Fitting a nanobody to a DUF3601 domain

A surface that mixes aromatic rings with charged and polar groups poses a double problem: a partner must cover the rings closely while replacing the hydrogen bonds that polar groups lose when water is displaced. The target here, a DUF3601 domain-containing protein from unclassified Bacteroidota, presents such a surface to a nanobody. Every structure and binding effect described is predicted by computation, not measured.

Target sequence: MTKNVSITEFNELSTDEKAWYLWHGAAFLHVYEKDKYRINLFHLNNYYIELWYHIEGNQVETIRAFTSTELLAPFLENINIDCVLH

Starting nanobody: QVQLVESGGGSVQAGGSLRLSCAASGSDFSILIMGWYRQAPGKQRELVAAITNSGSTEYADFVKGRFTISRDNAKNTVYLQMNSLKPEDTAVYYCKAFVIERDGSGGAVYYWGQGTQVTVSS

The predicted pose of the binder on its target:
Amino acid sequence: MTKNVSITEFNELSTDEKAWYLWHGAAFLHVYEKDKYRINLFHLNNYYIELWYHIEGNQVETIRAFTSTELLAPFLENINIDCVLH
Amino acid sequence: QVQLVESGGGSVQAGGSLRLSCAASGSDFSILIMGWYRQAPGKQRELVAAITNSGSTEYADFVKGRFTISRDNAKNTVYLQMNSLKPEDTAVYYCKAFVIERDGSGGAVYYWGQGTQVTVSS
Repeated sequence: MTKNVSITEFNELSTDEKAWYLWHGAAFLHVYEKDKYRINLFHLNNYYIELWYHIEGNQVETIRAFTSTELLAPFLENINIDCVLH
Repeated sequence: QVQLVESGGGSVQAGGSLRLSCAASGSDFSILIMGWYRQAPGKQRELVAAITNSGSTEYADFVKGRFTISRDNAKNTVYLQMNSLKPEDTAVYYCKAFVIERDGSGGAVYYWGQGTQVTVSS
């Protein structure tokens, strides 16, 4: 059973542990490409999660959580800003 | 773009065993987690077991050592060995995969199979 976890605790988890949180509770929001990565955005609890997938390496490189709206800019191109700010 | 095909379901007497398989096919994807859910008539779909690509597992409490999940990453296939089956295990068993697609407009995607019937008679 997945418990609420703070952003600090989430960012200290292993990649497998982060993946379990995505499996159980995270809501997919959007995807975009930057450089050689496909970057998937999720929402969980009161923060956002980026999953960085290295396209040529065919593997997840990192999963990280954040609360800054600055990091949402790439995704706002495709989402009504009122929906994001609720 | 990704298809999940379950097999191995069927009818068995109580106390018996079945082995379910779920193979993922398609192109340009990577699977982080695969697992099994089940749904009996009139009930909600419930987790049975899941496994990460590194082998970390989760099991529902009702499994209690009777089922074992395993994974062959080279074949993008997950298996559920079901032992000591009981009539209450009767359900449609669904494969689920958490998939990261390498291209296209889709992002991280959850795929479900069509389900395979398991019937356990007394």

Numbering is sequential along each chain and follows no antibody scheme. The target offers helical Asp16, Ala19, Trp20, Leu22 and Trp23, alongside strands bearing Phe28, Arg38, Asn40, Phe42, Leu51, Tyr53 and Asn58. Each trial mutates the template, meaning the best nanobody so far.

The first trial, I33W, replaces a CDR1 isoleucine lying against target Ala19, Trp20 and Trp23. In prediction, the variant looks like a far worse binder than the template. The tryptophan reaches target Leu22 but leaves Trp20, and CDR3 loses contacts, suggesting that the bulky ring displaces its neighbors.

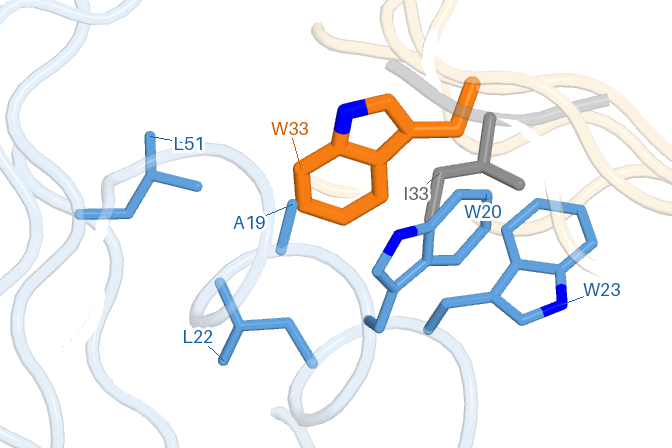
I33W near target Ala19, Trp20 and Trp23, with the old side chain gray, the new one orange and target residues blue. These views use one predicted model apiece and draw its polar contacts as dashes; only those that persist from model to model count as bonds in the text.

R102E reverses the charge of a CDR3 residue resting on target Tyr53. Its computed effect on binding is unfavorable. The glutamate keeps that packing and hydrogen-bonds to target Tyr53 and, through backbone, Arg38, so the contacts do not explain the loss.

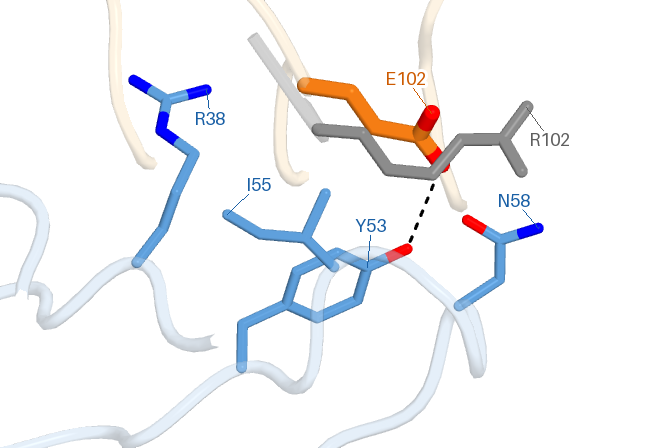
R102E beside target Arg38 and Tyr53.

F29Q+Y110F changes a CDR1 phenylalanine with no steady target contact and a CDR3 tyrosine hydrogen-bonded to the backbone of target Leu22. The pair makes predicted binding stronger and enters the template. Binder Gln29 grazes target Asn58, while Phe110 settles against target Trp23. Aromatic packing may be worth more here than the hydroxyl's bond, but neither mutation is tested alone.

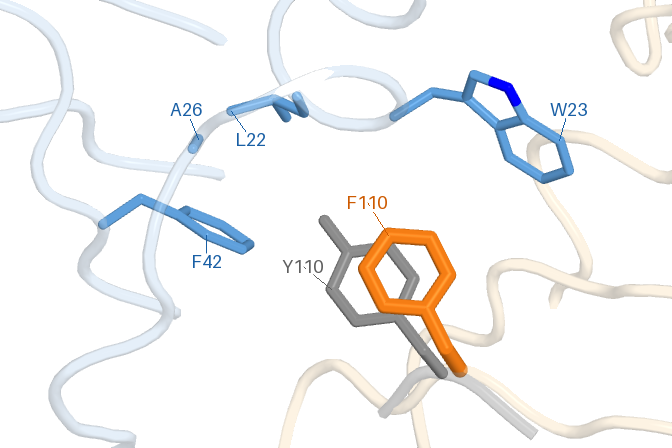
Y110F among target Leu22, Trp23 and Phe42.

S56N+G107S alters a CDR2 serine that touches target Asp16 and hydrogen-bonds to Trp20, and a CDR3 glycine that skims the target's strands. Predicted affinity stays about the same, and the template is kept. Binder Asn56 bonds to target Asp16, and Ser107 brushes target Phe28. Hydrogen bonds gained elsewhere with target Trp23 may offset those lost with Arg38 and Asn40.

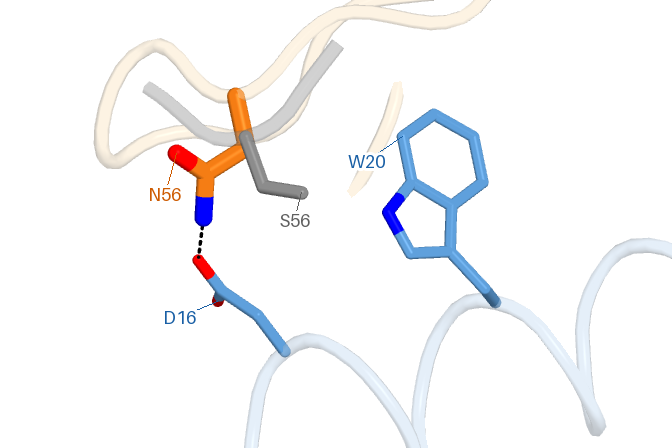
S56N beside target Asp16 and Trp20.

T52I+S56N changes that serine again, along with a CDR2 threonine that hydrogen-bonds to target Asp16 and lies against it and Trp20. The modelled variant looks like neither a better nor a worse binder than the template. Isoleucine preserves the packing, while both positions lose their hydrogen bonds, which perhaps earn little over bonds to water.

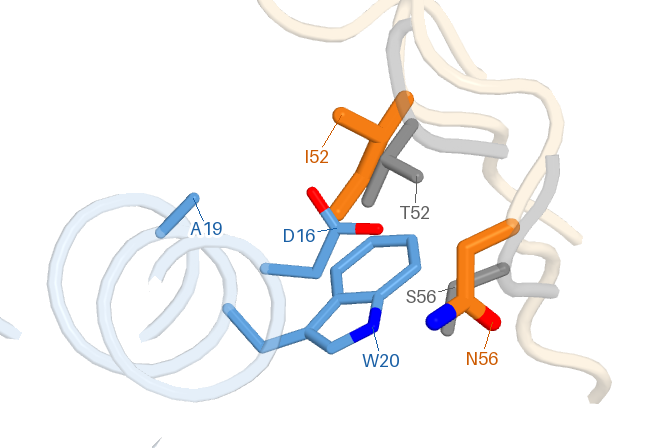
T52I+S56N near target Asp16, Ala19 and Trp20.

I33P+D103V replaces the isoleucine on target Ala19, Trp20 and Trp23, and an aspartate that just reaches target Arg38. The predicted effect is strongly unfavorable. The valine remains peripheral, and the proline loses target Trp20. Proline's constrained backbone may distort CDR1, though the removed charge could also matter.

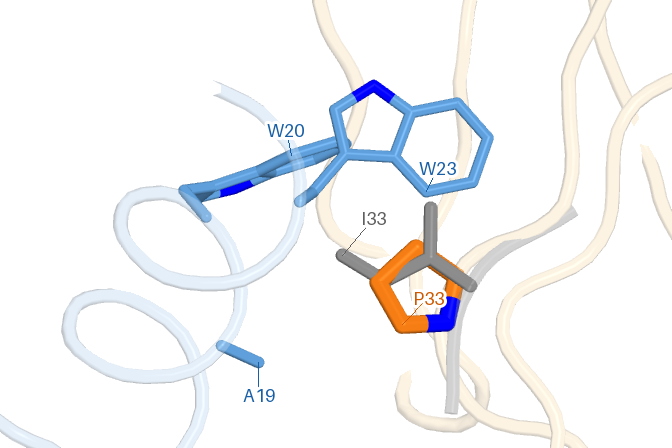
I33P beside target Ala19, Trp20 and Trp23.

I100L moves the branch point of a CDR3 side chain seated on target Leu51 and Tyr53. It makes computed binding essentially no different and is set aside. Leucine meets the same partners, as seems reasonable for a hydrocarbon of equal size.

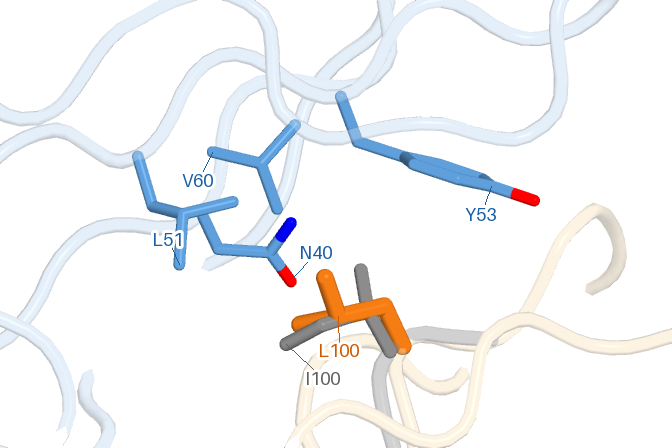
I100L beside target Leu51 and Tyr53.

G107P+A108S changes the glycine skimming the strands and an alanine that touches target Phe28 and Phe42, with a backbone hydrogen bond to Asn40. Predicted affinity holds about level, and the template stands. Both new residues only brush target Phe28, but bonds gained elsewhere with target Trp23 may compensate.

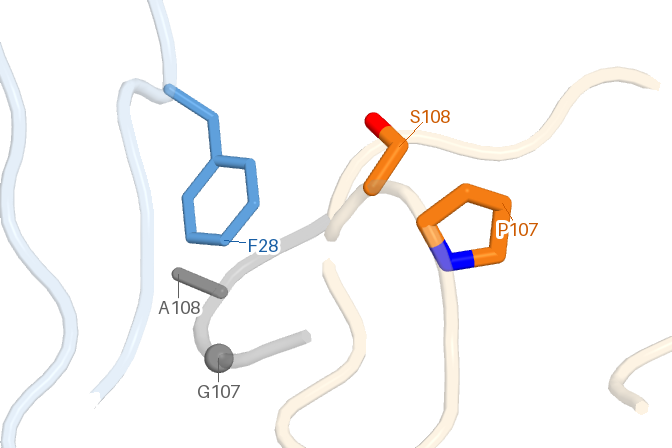
G107P+A108S near target Phe28, with the old binder laid onto the new pose.

I33V+I100L shortens the isoleucine on target Ala19, Trp20 and Trp23 and repeats the swap over Leu51 and Tyr53. In prediction this looks like a better binder, and it becomes the template. Valine keeps both tryptophans, leucine keeps its partners, and binder Tyr37 and Lys96 gain hydrogen bonds to target Trp23. Since I100L alone is neutral, valine probably makes the difference, alone or with leucine, perhaps by letting the helix sit closer.

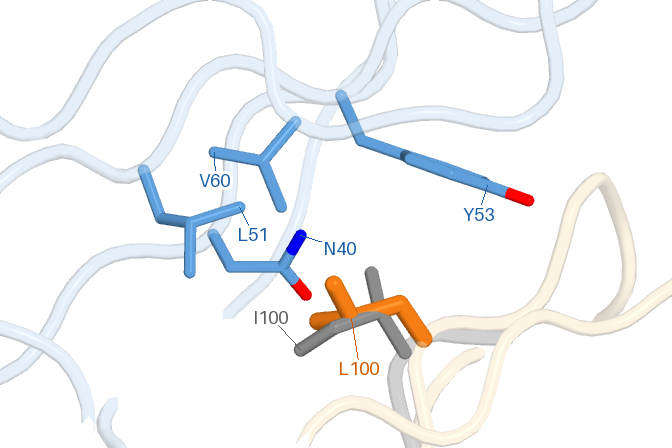
I100L among target Asn40, Leu51, Tyr53 and Val60.

L100Y+R102K replaces that leucine on target Leu51 and Tyr53, and an arginine that touches target Tyr53 and Asn58 and bonds to the Ile55 backbone. The computed effect is strongly unfavorable. Tyrosine adds a hydrogen bond to target Asn40, while lysine leaves Tyr53 to lie along Ile55, Glu56 and Asn58. Crowding by the ring or loss of arginine's flat guanidinium group could be responsible.

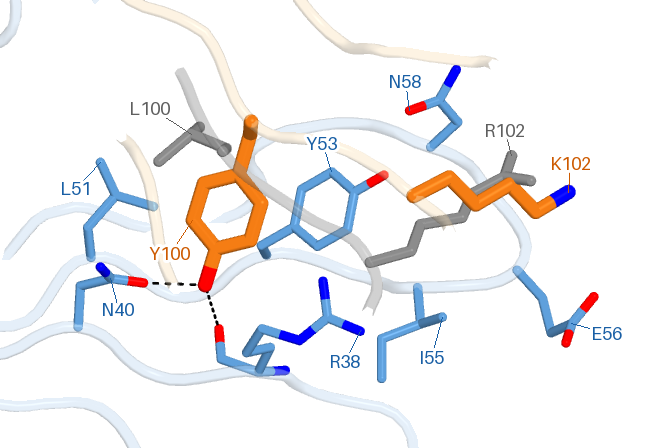
L100Y+R102K near target Asn40, Leu51, Tyr53 and Ile55.

G107S, now alone, changes a glycine in glancing contact with target Phe28. It makes predicted binding stronger and is carried forward. Serine touches that ring just as lightly, but binder Gln29 and Ser30 gain backbone hydrogen bonds to target Asn58. Local contacts do not explain the gain, and the earlier neutral result with S56N suggests that it depends on context.

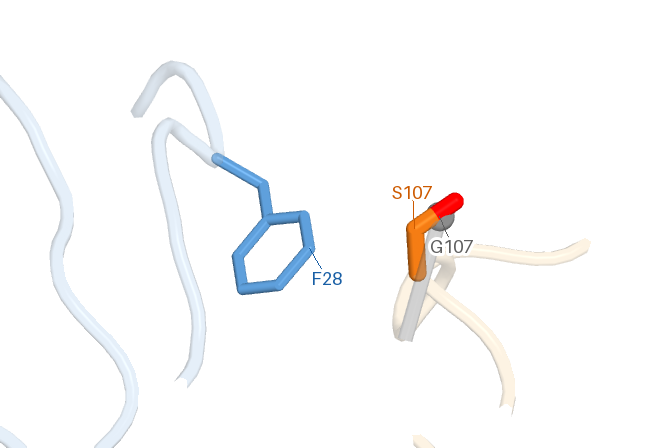
G107S beside target Phe28.

L100F+E101Y replaces the leucine on target Leu51 and Tyr53 and a glutamate with a backbone bond to target Arg38. Predicted affinity falls sharply. Phenylalanine additionally reaches target Asn40 and Val60, but tyrosine loses the backbone bond, and framework contacts with target Trp23 and His24 are lost. As with L100Y, a ring may shift the nanobody, though neither trial isolates it.

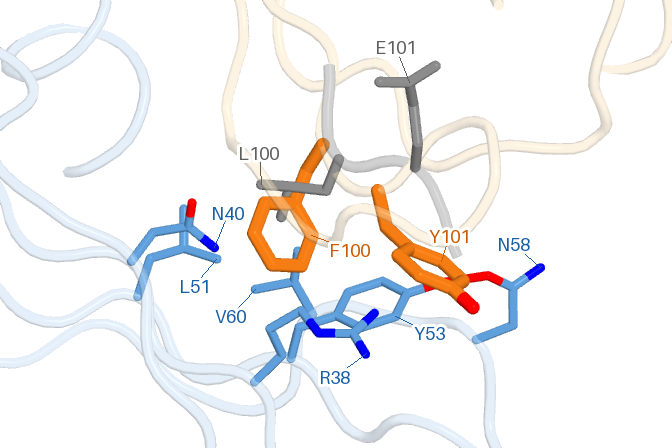
L100F+E101Y near target Arg38, Leu51 and Tyr53.

E58V removes the charge of a CDR2 glutamate lying against target Met1 and Trp20. The modelled variant looks like a worse binder than the template. Valine keeps both partners, so the cost may lie in the missing charge or in backbone bonds lost elsewhere with target Asn58 and Arg38.

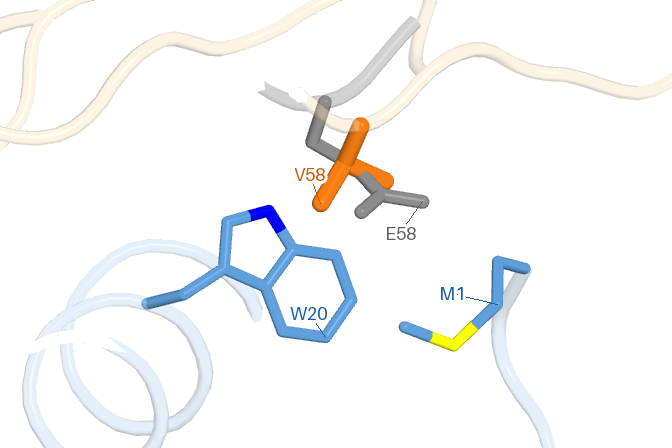
E58V beside target Met1 and Trp20.

D28N+T52S alters a CDR1 aspartate grazing target Asn58 and the threonine that touches and bonds to target Asp16. The predicted effect is unfavorable. Asparagine makes no steady contact, while serine keeps the bond but shifts its packing to target Trp20. CDR1 also loses its backbone bonds to target Asn58, a plausible cost of either mutation.

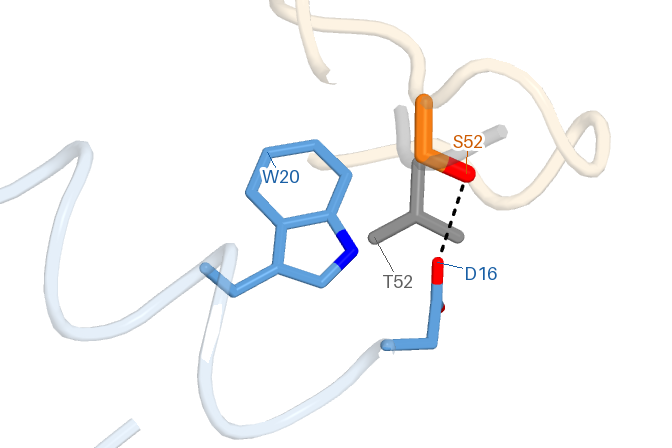
T52S beside target Asp16 and Trp20.

L32M replaces a CDR1 leucine spanning target Ala19 and Val60. It makes computed binding weaker. Methionine holds only Ala19, which suggests that branched leucine bridges helix and strand better than a flexible chain does.

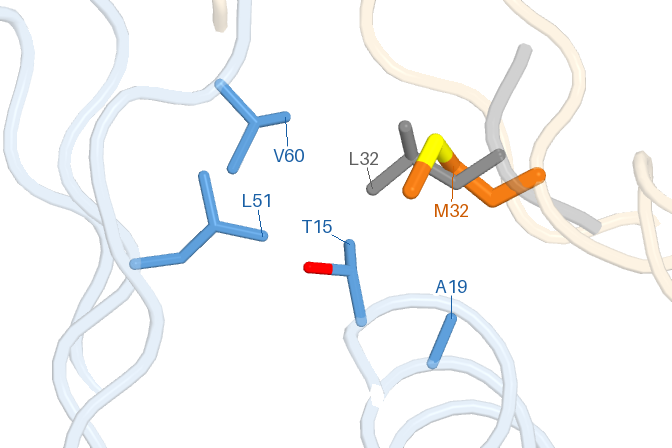
L32M among target Ala19, Leu51 and Val60.

S30T+K96D changes a serine with a backbone bond to target Asn58 and a CDR3 lysine that lies along target Trp23 and bonds to its backbone. Predicted affinity drops steeply. Threonine still bonds to Asn58, whereas aspartate touches Trp23 without hydrogen bonds. A carboxylate cannot donate to a backbone carbonyl as lysine can, which may explain much of the pair's loss.

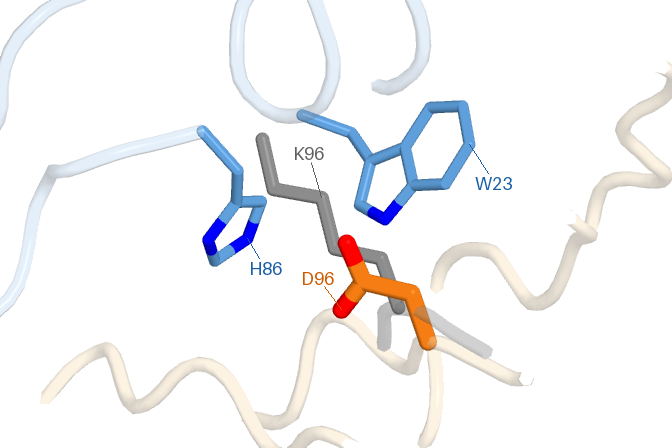
K96D near target Trp23 and His86.

E58F+K96V puts hydrophobic residues in place of the glutamate on target Met1 and Trp20 and the lysine on target Trp23. In prediction, the variant looks like a far worse binder than the template. Phenylalanine trades target Met1 for Glu17, and valine meets Trp23 with no hydrogen bonds. Packing alone seems a poor substitute for the charged residues, though their shares cannot be separated.

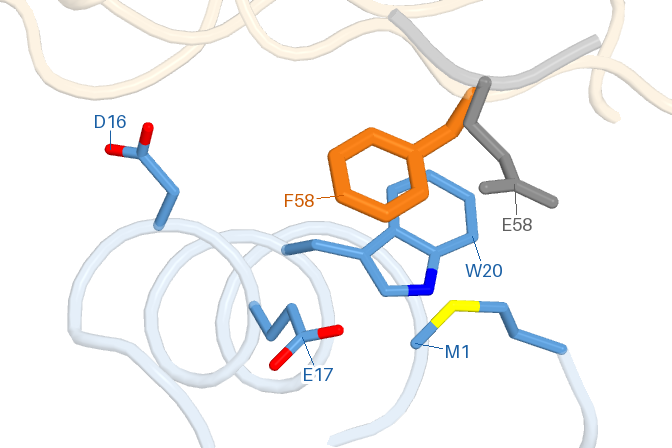
E58F near target Met1, Glu17 and Trp20.

The best design overall carries F29Q+I33V+I100L+G107S+Y110F. It is predicted to bind far better than the starting nanobody, with a confidently modelled interface.

Final sequence: QVQLVESGGGSVQAGGSLRLSCAASGSDQSILVMGWYRQAPGKQRELVAAITNSGSTEYADFVKGRFTISRDNAKNTVYLQMNSLKPEDTAVYYCKAFVLERDGSGSAVFYWGQGTQVTVSS

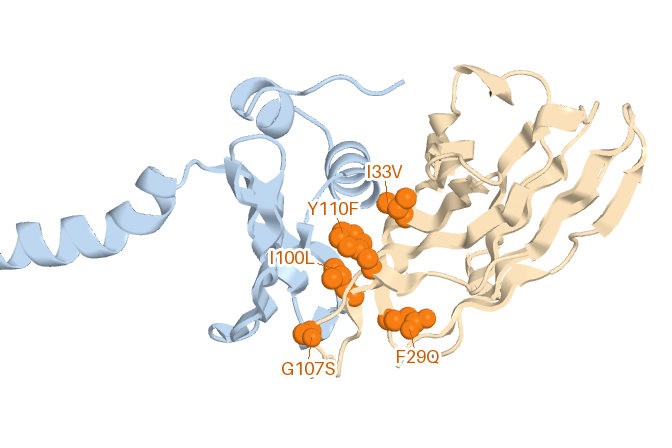
The whole final complex, with the target pale blue, the binder pale orange and side chains that differ from the start as orange spheres.

The predictions favor a binder that surrounds target Trp23 and the adjoining strands with closely fitted nonpolar groups: phenylalanines at binder positions 98 and 110, a small branched valine at 33, leucine at 32, and leucine or isoleucine at 100, supported by framework Tyr37 and Leu47. Hydrogen bonds border this core, from binder Lys96 to the target Trp23 backbone, from binder Thr52 and Ser54 to target Asp16, and through backbone links joining CDR1 to target Asn58 and CDR3 to target Arg38.

They also favor Ser107 in this binder, and retention of its Glu58 and Arg102. The changes to avoid are tryptophan at 33, methionine at 32, valine at 58 and glutamate at 102. On the less direct evidence of paired mutations, proline at 33, aromatic rings at 100 and replacement of Lys96 are disfavored as well.